Editing a minibinder against a universal stress protein

The target is a universal stress protein from Acidaminococcus.

Target sequence: MFKKILVPVDGSSTSWRALETAKDLAVKYDGELIVAHIVQTYSSADLYINSLDQTAVAAENDQLTRIGSSVLDTARTKMEGFTGKVDYLMDVGHASDRIIELSKDKHADAIVIGSRGLSGIAEFFLGSVSSRVAQYAAVPVLIVK

Starting binder sequence: SRKRRLISNVHAAVEAAIALIDSDDAETLDRIEVILNNAYTTANVLLDDDDDDDDDDEIESLLEKIDTLLNKVEARQ

This is the structural model for those sequences.
């Protein structure tokens, strides 16, 4: 257990707390981490909602990829000093679906994922991504608040 | 600036979501959720940028709006 942990990150403080928790688990159990960011690109179906043409969609998707690279660069910085194996990857698609499939494809034995919510509200809201991952993943899911 | 342009893009995402949040169409709500999640990631990256603090209050306000809109979209699913 906790020999290979999948950690989805999206740049939020909650995702960084999830990464820190996963790092602590990997240290204790002599495990490795897979740090993943999922880019949810726009399609032609989104053109009518966003009033974007095809050129603008491509440019917007390029920007999303660059933002995702920044998220993973920050993750690398936060993982400085960790001596175990860490893989960083960017994938494209529907976030919850790709997280579940990555856990299978990479043979992760656990997923550590942040819940979404900002301070100032008495209760955290479990976002749709973490909720779907917890419901449908084939491995234990640790949700970090 | 590049930071200013990205902040403008987050504002546009929030405005698009507000315009469509009351839709009865499930596909429209799914699209709004993707737009809002992308804006959320962009805003967090901008806030984490150790740049001029003048924009931080604006970015925090955008994060609060996005969180509220995401809660509303997710509650309707």
């Amino acid at each position: 257990m906790f020999k290979k942990i999948l950690v989805p990150v999206d740049g939020s403080s909650t995702s960084w707390r999830a990464l820190e928790t996963a790092k602590d688990l990997a240290v204790k159990y002599d495990g490795e981490l897979i740090v993943a960011h999922i880019v949810q690109t726009y399609s032609s179906a989104d053109l009518y909602i966003n009033s974007l043409d095809q050129t603008a969609v491509a440019a917007e998707n390029d920007q999303l990829t660059r933002i995702g690279s920044s998220v993973l660069d920050t993750a690398r910085t936060k993982m400085e000093g960790f001596t175990g194996k860490v893989d960083y990857l960017m994938d494209v698609g529907h976030a919850s679906d790709r997280i579940i499939e990555l856990s299978k494809d990479k043979h992760a034995d656990a997923i550590v994922i942040g819940s979404r919510g900002l301070s100032g509200i008495a209760e955290f809201f479990l976002g749709s991504v973490s909720s779907r991952v917890a419901q449908y993943a084939a491995v234990p899911v640790l949700i970090v608040k | 600036s590049r930071k200013r342009r990205l902040i403008s893009n987050v504002h546009a995402a929030v405005e698009a979501a507000i315009a469509l949040i009351d839709s009865d169409d499930a596909e429209t709500l799914d699209r709004i959720e993707v737009i809002l999640n992308n804006a959320y990631t962009t805003a967090n990256v901008l806030l984490d940028d150790d740049d001029d603090d003048d924009d931080d209050d604006e970015i925090e306000s955008l994060l609060e709006k996005i969180d509220t809109l995401l809660n509303k979209v997710e509650a309707r699913q």

All structures and binding effects described here are computed predictions, not measurements.

The first mutant makes the edit E74I in the starting binder, which serves as the baseline. Predicted binding is about the same. In the binder's third helix, E74 forms a salt bridge with target R116 and a hydrogen bond to the backbone of target S128. Isoleucine can do neither, but still rests against target G127 and S128, suggesting that packing is enough here. The edit is not kept.

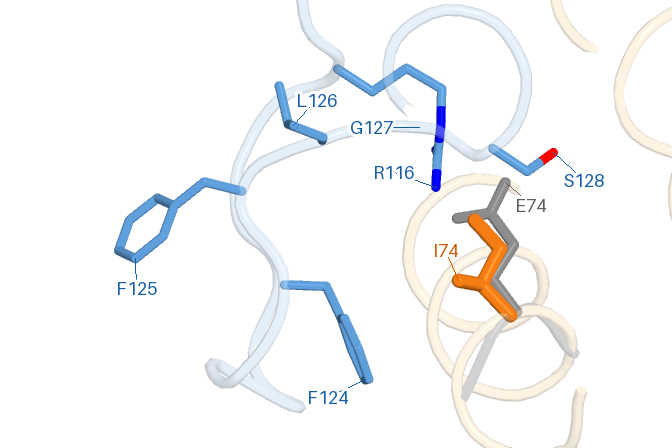
E74I is shown with the old side chain in gray, the new one in orange, and target residues including R116, G127 and S128 in blue. Only one of the repeated predictions is pictured each time, with dashes for its possible hydrogen bonds; the text follows the consensus of the predictions, so the two can differ.

The edit D25R, in a binder loop, leaves predicted binding essentially unchanged. Neither aspartate nor arginine makes a lasting contact with the target, which probably explains why reversing the charge matters so little. The baseline retains D25.

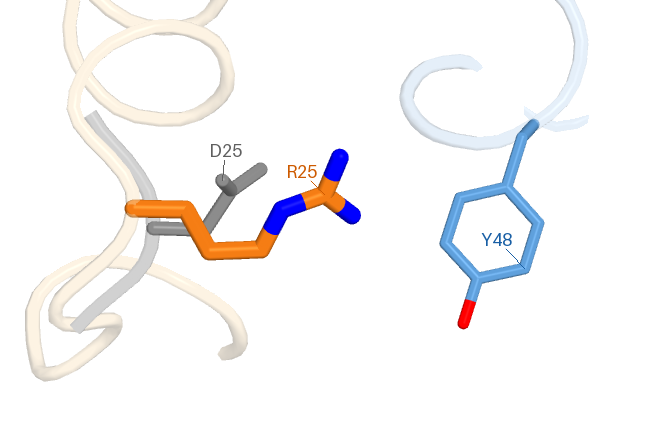
D25R is shown with target Y48.

A mutant combining E33D, D48S and L70Y is far less likely to bind, by the model. In the baseline's second helix, E33 hydrogen bonds to target S128 and D48 grazes target T74, while L70 in the third helix lies against target R116. The mutant cannot be placed reliably on the target, so its contacts offer no explanation and no single edit can be blamed. All three are dropped.

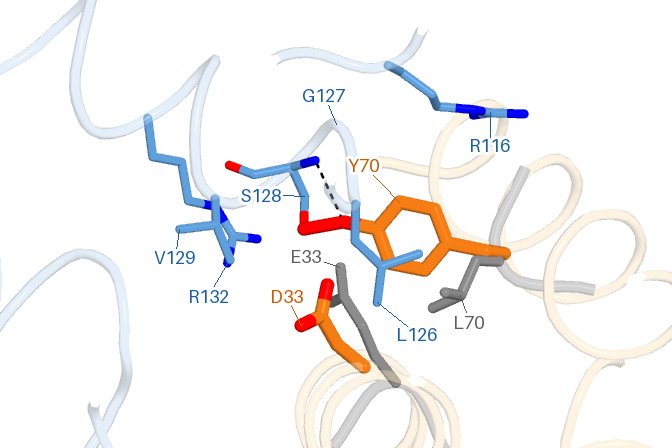
L70Y and E33D are shown with target R116, S128, V129 and R132.

With N71M, in the third helix, predicted binding holds about level. Binder N71 hydrogen bonds to target R116 and touches target F125, whereas methionine lies against target L118 and F125. Elsewhere, binder D67 loses its salt bridge to target R116, binder N37 gains a hydrogen bond to that arginine, and binder R31 reaches target A45. These gains and losses may cancel. The baseline stands.

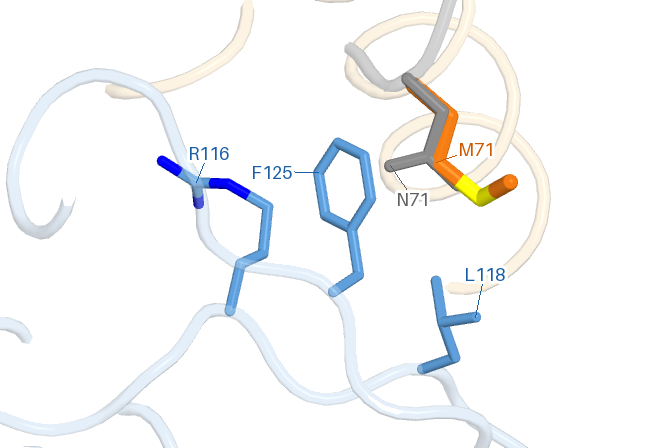
N71M is shown with target R116, L118 and F125.

Together, N38R, V45I and L70S make predicted binding much weaker. Binder N38, in the second helix, hydrogen bonds to target Y42 and the backbone of target Q40 while fitting against target Y42 and L64. Binder V45 meets target I67, and binder L70 meets target R116. A long arginine may not fit where asparagine did, but with no dependable structure for the mutant, the cause is uncertain. None of the edits is kept.

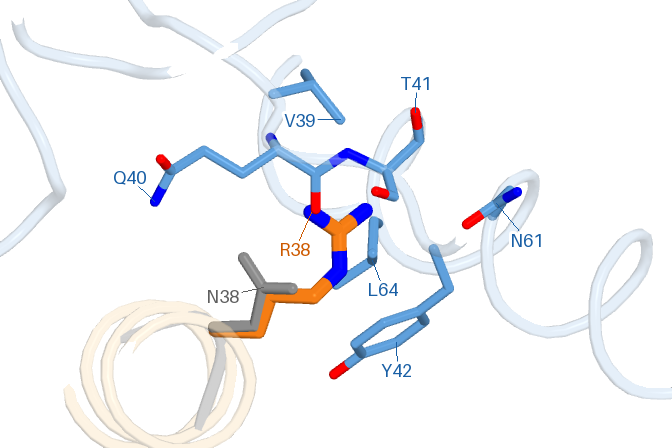
N38R, with the mutant overlaid on the baseline's pose, is shown with target Q40, Y42, N61 and L64.

The mutant carrying L6W, N37Y and D67E, one edit in each helix, is less likely to bind, by the model. Tryptophan keeps leucine's contact with target Q63 and adds target I67. Binder position 37 trades a faint contact with target Q40 for packing against target V129, and position 67 loses its salt bridge to target R116. Binder I35 also parts from target N50. The added packing apparently fails to offset the costs, though the edits cannot be judged separately. The baseline stays.

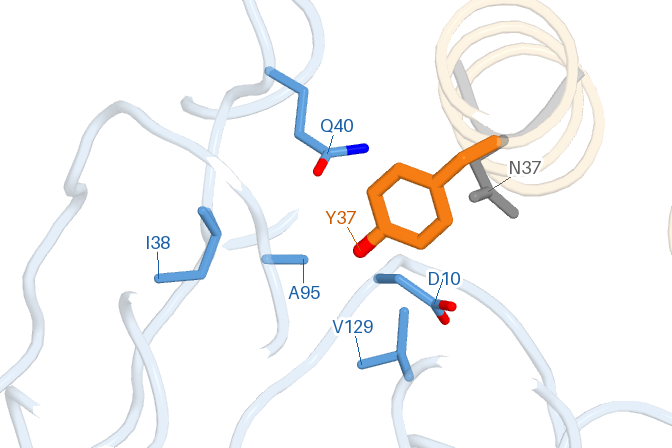
N37Y is shown with target D10, Q40 and V129.

The single edit N38W gives much weaker predicted binding. No reliable bound arrangement emerges. Tryptophan is far larger than asparagine and lacks its amide, so it probably cannot reproduce the close fit and hydrogen bonds at target Q40 and Y42. With nothing else changed, this result identifies binder N38 as important, and it is retained.

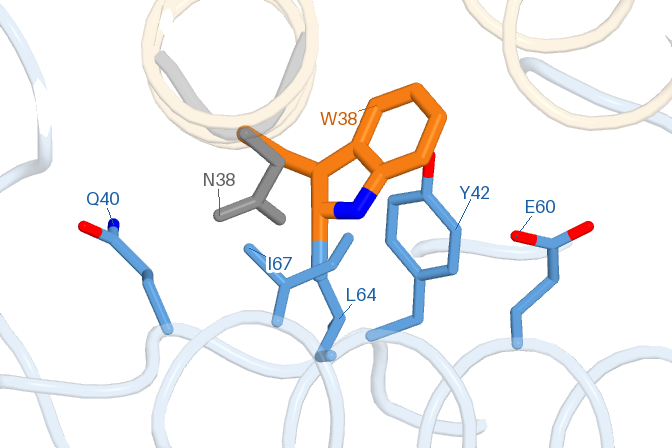
N38W is shown with target Q40, Y42, E60, L64 and I67.

With N38E, D67W and N71L, the design is far less likely to bind, by the model. The binder adopts a different pose, in which E38 forms a salt bridge with target K145 in place of asparagine's contacts with target Q40, Y42 and L64. Binder positions 67 and 71, formerly polar partners of target R116, make no consistent contact. Disturbing both regions at once may leave too little to hold the original pose. The edits are discarded.

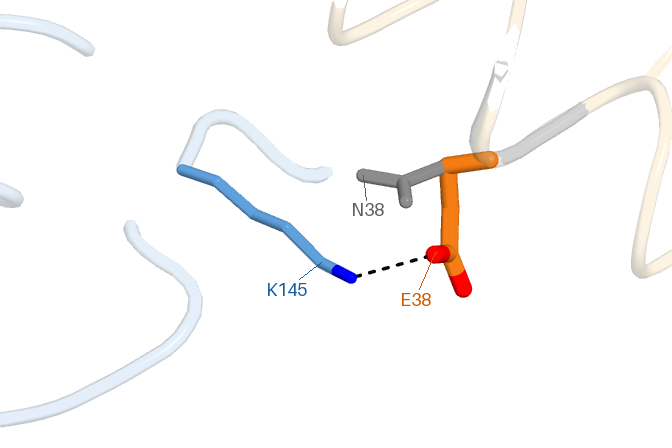
N38E is shown with target K145, with the baseline binder overlaid on the mutant's pose.

For T41S, in the second helix, predicted binding is much weaker. Binder T41 hydrogen bonds to the backbone of target D10. Serine keeps the hydroxyl and lacks only a methyl group, yet the mutant has no trustworthy placement on the target. The methyl may orient the hydroxyl or fill a small space, although the contacts do not establish either role. Threonine stays.

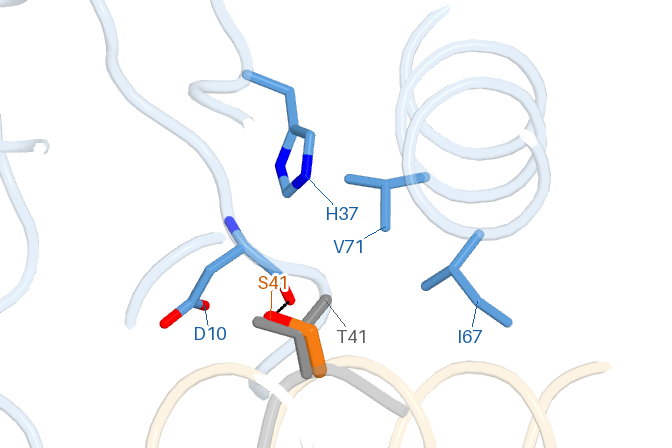
T41S is shown with target D10, H37, I67 and V71.

A mutant with E27D, R31K and V34I, all in the second helix, is more likely to bind, by the model. Lysine preserves arginine's salt bridge to target D46 and its contact with target I49, and it adds packing against D46 and a hydrogen bond to the backbone of target A45. Binder position 27 still has no regular partner, and position 34 still only skims target Q40 and Y42. The contacts point toward R31K, but its effect is not isolated. All three edits enter the baseline.

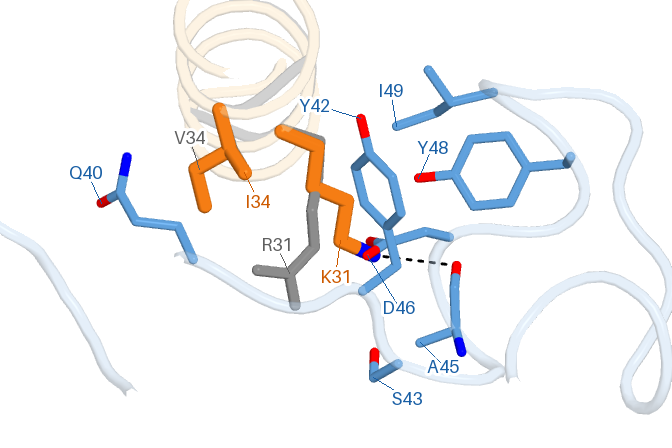
R31K and V34I are shown with target Q40, Y42, A45, D46 and I49.

Adding R2H, I34Y and E74L to this baseline makes predicted binding much weaker. Histidine, in the first helix, only brushes target Q63. Tyrosine spreads across target Q40, T41, Y42 and H94 and hydrogen bonds to the backbone of target T41. Leucine touches target S128 but gives up glutamate's polar bonds, and binder K31 loses its salt bridge to target D46. Since E74I was tolerated, the bulky tyrosine is a plausible cause, perhaps by shifting the helix, but this is unproven. The edits are dropped.

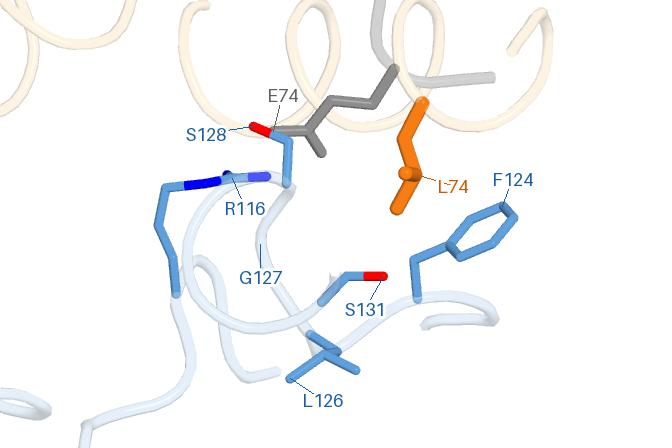
E74L is shown with target R116, G127 and S128.

The N44S mutant is about as likely to bind as the baseline, by the model. In the second helix, binder N44 sits against target G11 and S12. The shorter serine reaches only G11, and binder Y40 loses touch with target R116. These contacts seem to contribute little, but the edit brings no advantage and N44 remains.

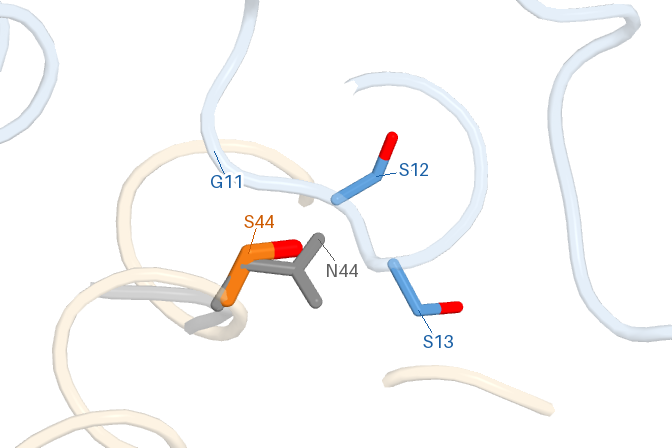
N44S is shown with target G11, S12 and S13.

With L70V, predicted binding is weaker. Both side chains lie against target R116, and binder Y40 even gains contact with target L118, so the contacts do not explain the loss. Valine is shorter than leucine and less favorable in a helix, and either property could matter. The baseline keeps L70.

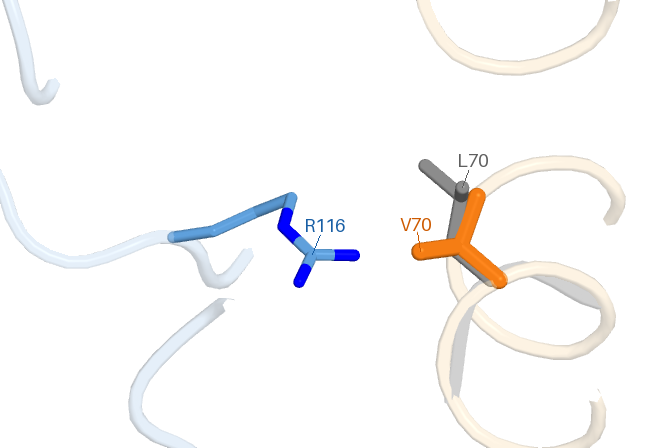
L70V is shown with target R116.

The combination of L6F, E33D and D67E leaves predicted binding about the same. Phenylalanine extends the contact at target Q63 to I67, aspartate preserves the hydrogen bond to target S128, and binder N9 gains one to target Q63. Binder position 67 again loses its salt bridge to target R116. That E33D and D67E are tolerated here suggests their companion edits mattered in the earlier losses. The baseline is unchanged.

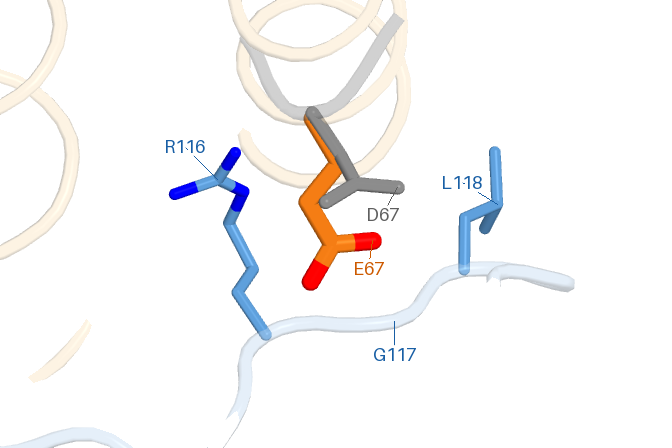
D67E is shown with target R116, G117 and L118.

The edit N37Q gives stronger predicted binding. Binder N37 scarcely reaches target Q40, whereas glutamine, with the same amide on a chain one carbon longer, hydrogen bonds to it. The gain belongs to this edit alone, and the extra reach is the likely reason. Q37 joins the baseline.

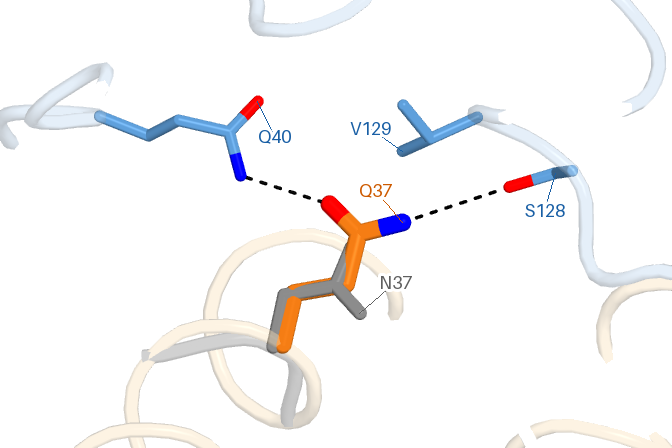
N37Q is shown with target Q40, S128 and V129.

With N9K, D49E and N71D, the design is more likely to bind, by the model. In the first helix, lysine turns a glancing contact with target E60 into a salt bridge. Aspartate at binder position 71 replaces the hydrogen bond to target R116 with a salt bridge, giving up contact with target F125. Binder position 49 has no stable partner before or after. Elsewhere, binder V45 gains target S70 and binder D67 loses target L118. Better charge pairing is a reasonable explanation, though the credit cannot be divided. This mutant becomes the baseline.

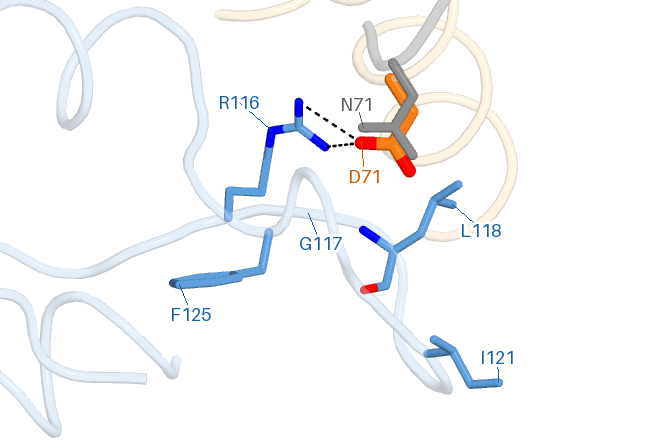
N71D is shown with target R116, L118 and F125.

For the mutant with L20I, N38S and E74Y, predicted binding is much weaker. Binder position 20, in the first helix, makes no persistent contact in either design. Tyrosine lies along target L126, G127, S128 and S131 and hydrogen bonds to S131, but forfeits the salt bridge to target R116. Serine loses asparagine's hydrogen bonds and only grazes target Q40 and L64. Nearby, binder I35 parts from target Y42 and binder K31 loses its bond to target A45. Given the sensitivity of position 38, N38S is the leading suspect, though it is not tested alone. None is kept.

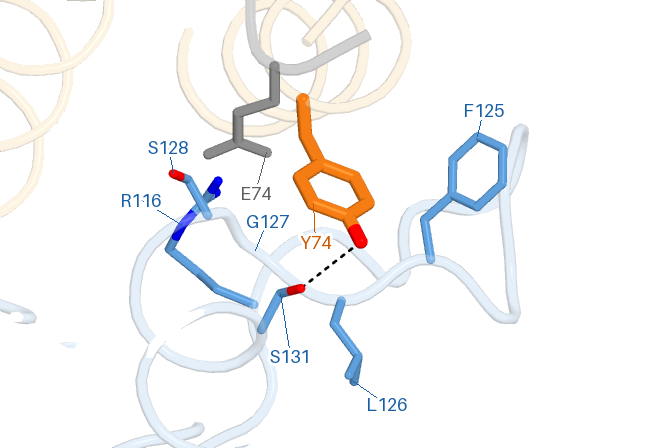
E74Y is shown with target R116, L126, G127, S128 and S131.

The edits K9R, L20F and D48N leave the design about equally likely to bind, by the model. Arginine maintains the salt bridge with target E60, phenylalanine reaches target Y48 and I49, and binder position 48 moves its hydrogen bond from target T74 to the backbone of target G11. Binder A16, K31 and I35 add packing around target I49 and N50, while binder V45 loses target S70. The broader contact brings no evident benefit, and the baseline stays.

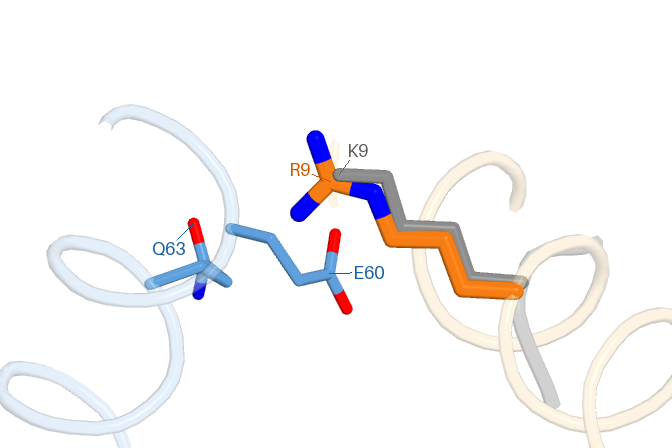
K9R is shown with target E60 and Q63.

The best design overall carries N9K, E27D, R31K, V34I, N37Q, D49E and N71D. Its predicted binding is much stronger than that of the starting binder, and its interface is modelled with confidence.

Final binder sequence: SRKRRLISKVHAAVEAAIALIDSDDADTLDKIEIILQNAYTTANVLLDEDDDDDDDDEIESLLEKIDTLLDKVEARQ

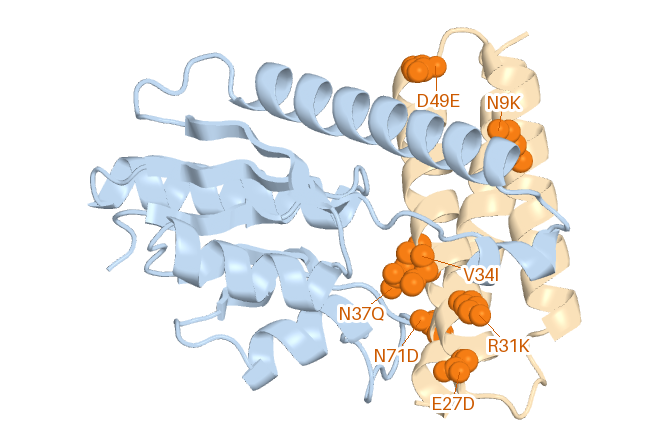
The final complex is shown with the target in pale blue, the binder in pale orange, and side chains that differ from the start as orange spheres.

Against this target, the predictions favor closely fitted polar side chains in the binder's second helix. Asparagine at position 38 engages target Q40, Y42 and L64, and threonine at position 41 bonds to the backbone of target D10. Every mutant that replaces either has much weaker predicted binding. Beside them, position 37 is best served by glutamine, which is long enough to bond to target Q40.

Around this center, the predictions favor complementary charges: lysine or arginine at binder position 9 for target E60, lysine at 31 for target D46, and aspartate at 71 for target R116, although each preference comes from combined edits. Binder L70 also lies against target R116 and is preferred to valine. Binder D67 and E74 form salt bridges with that same arginine, but each bridge can be lost in some settings at little predicted cost. Binder positions 6, 25, 33, 44 and 48 each tolerate at least one substitution.

The changes to avoid are replacing binder N38 or T41 and shortening L70. Large aromatic side chains add contacts at several positions, yet no mutant that introduces one improves predicted binding. The predictions favor matching the length, hydrogen bonding and charge of each side chain to its partner over simply covering more of the target.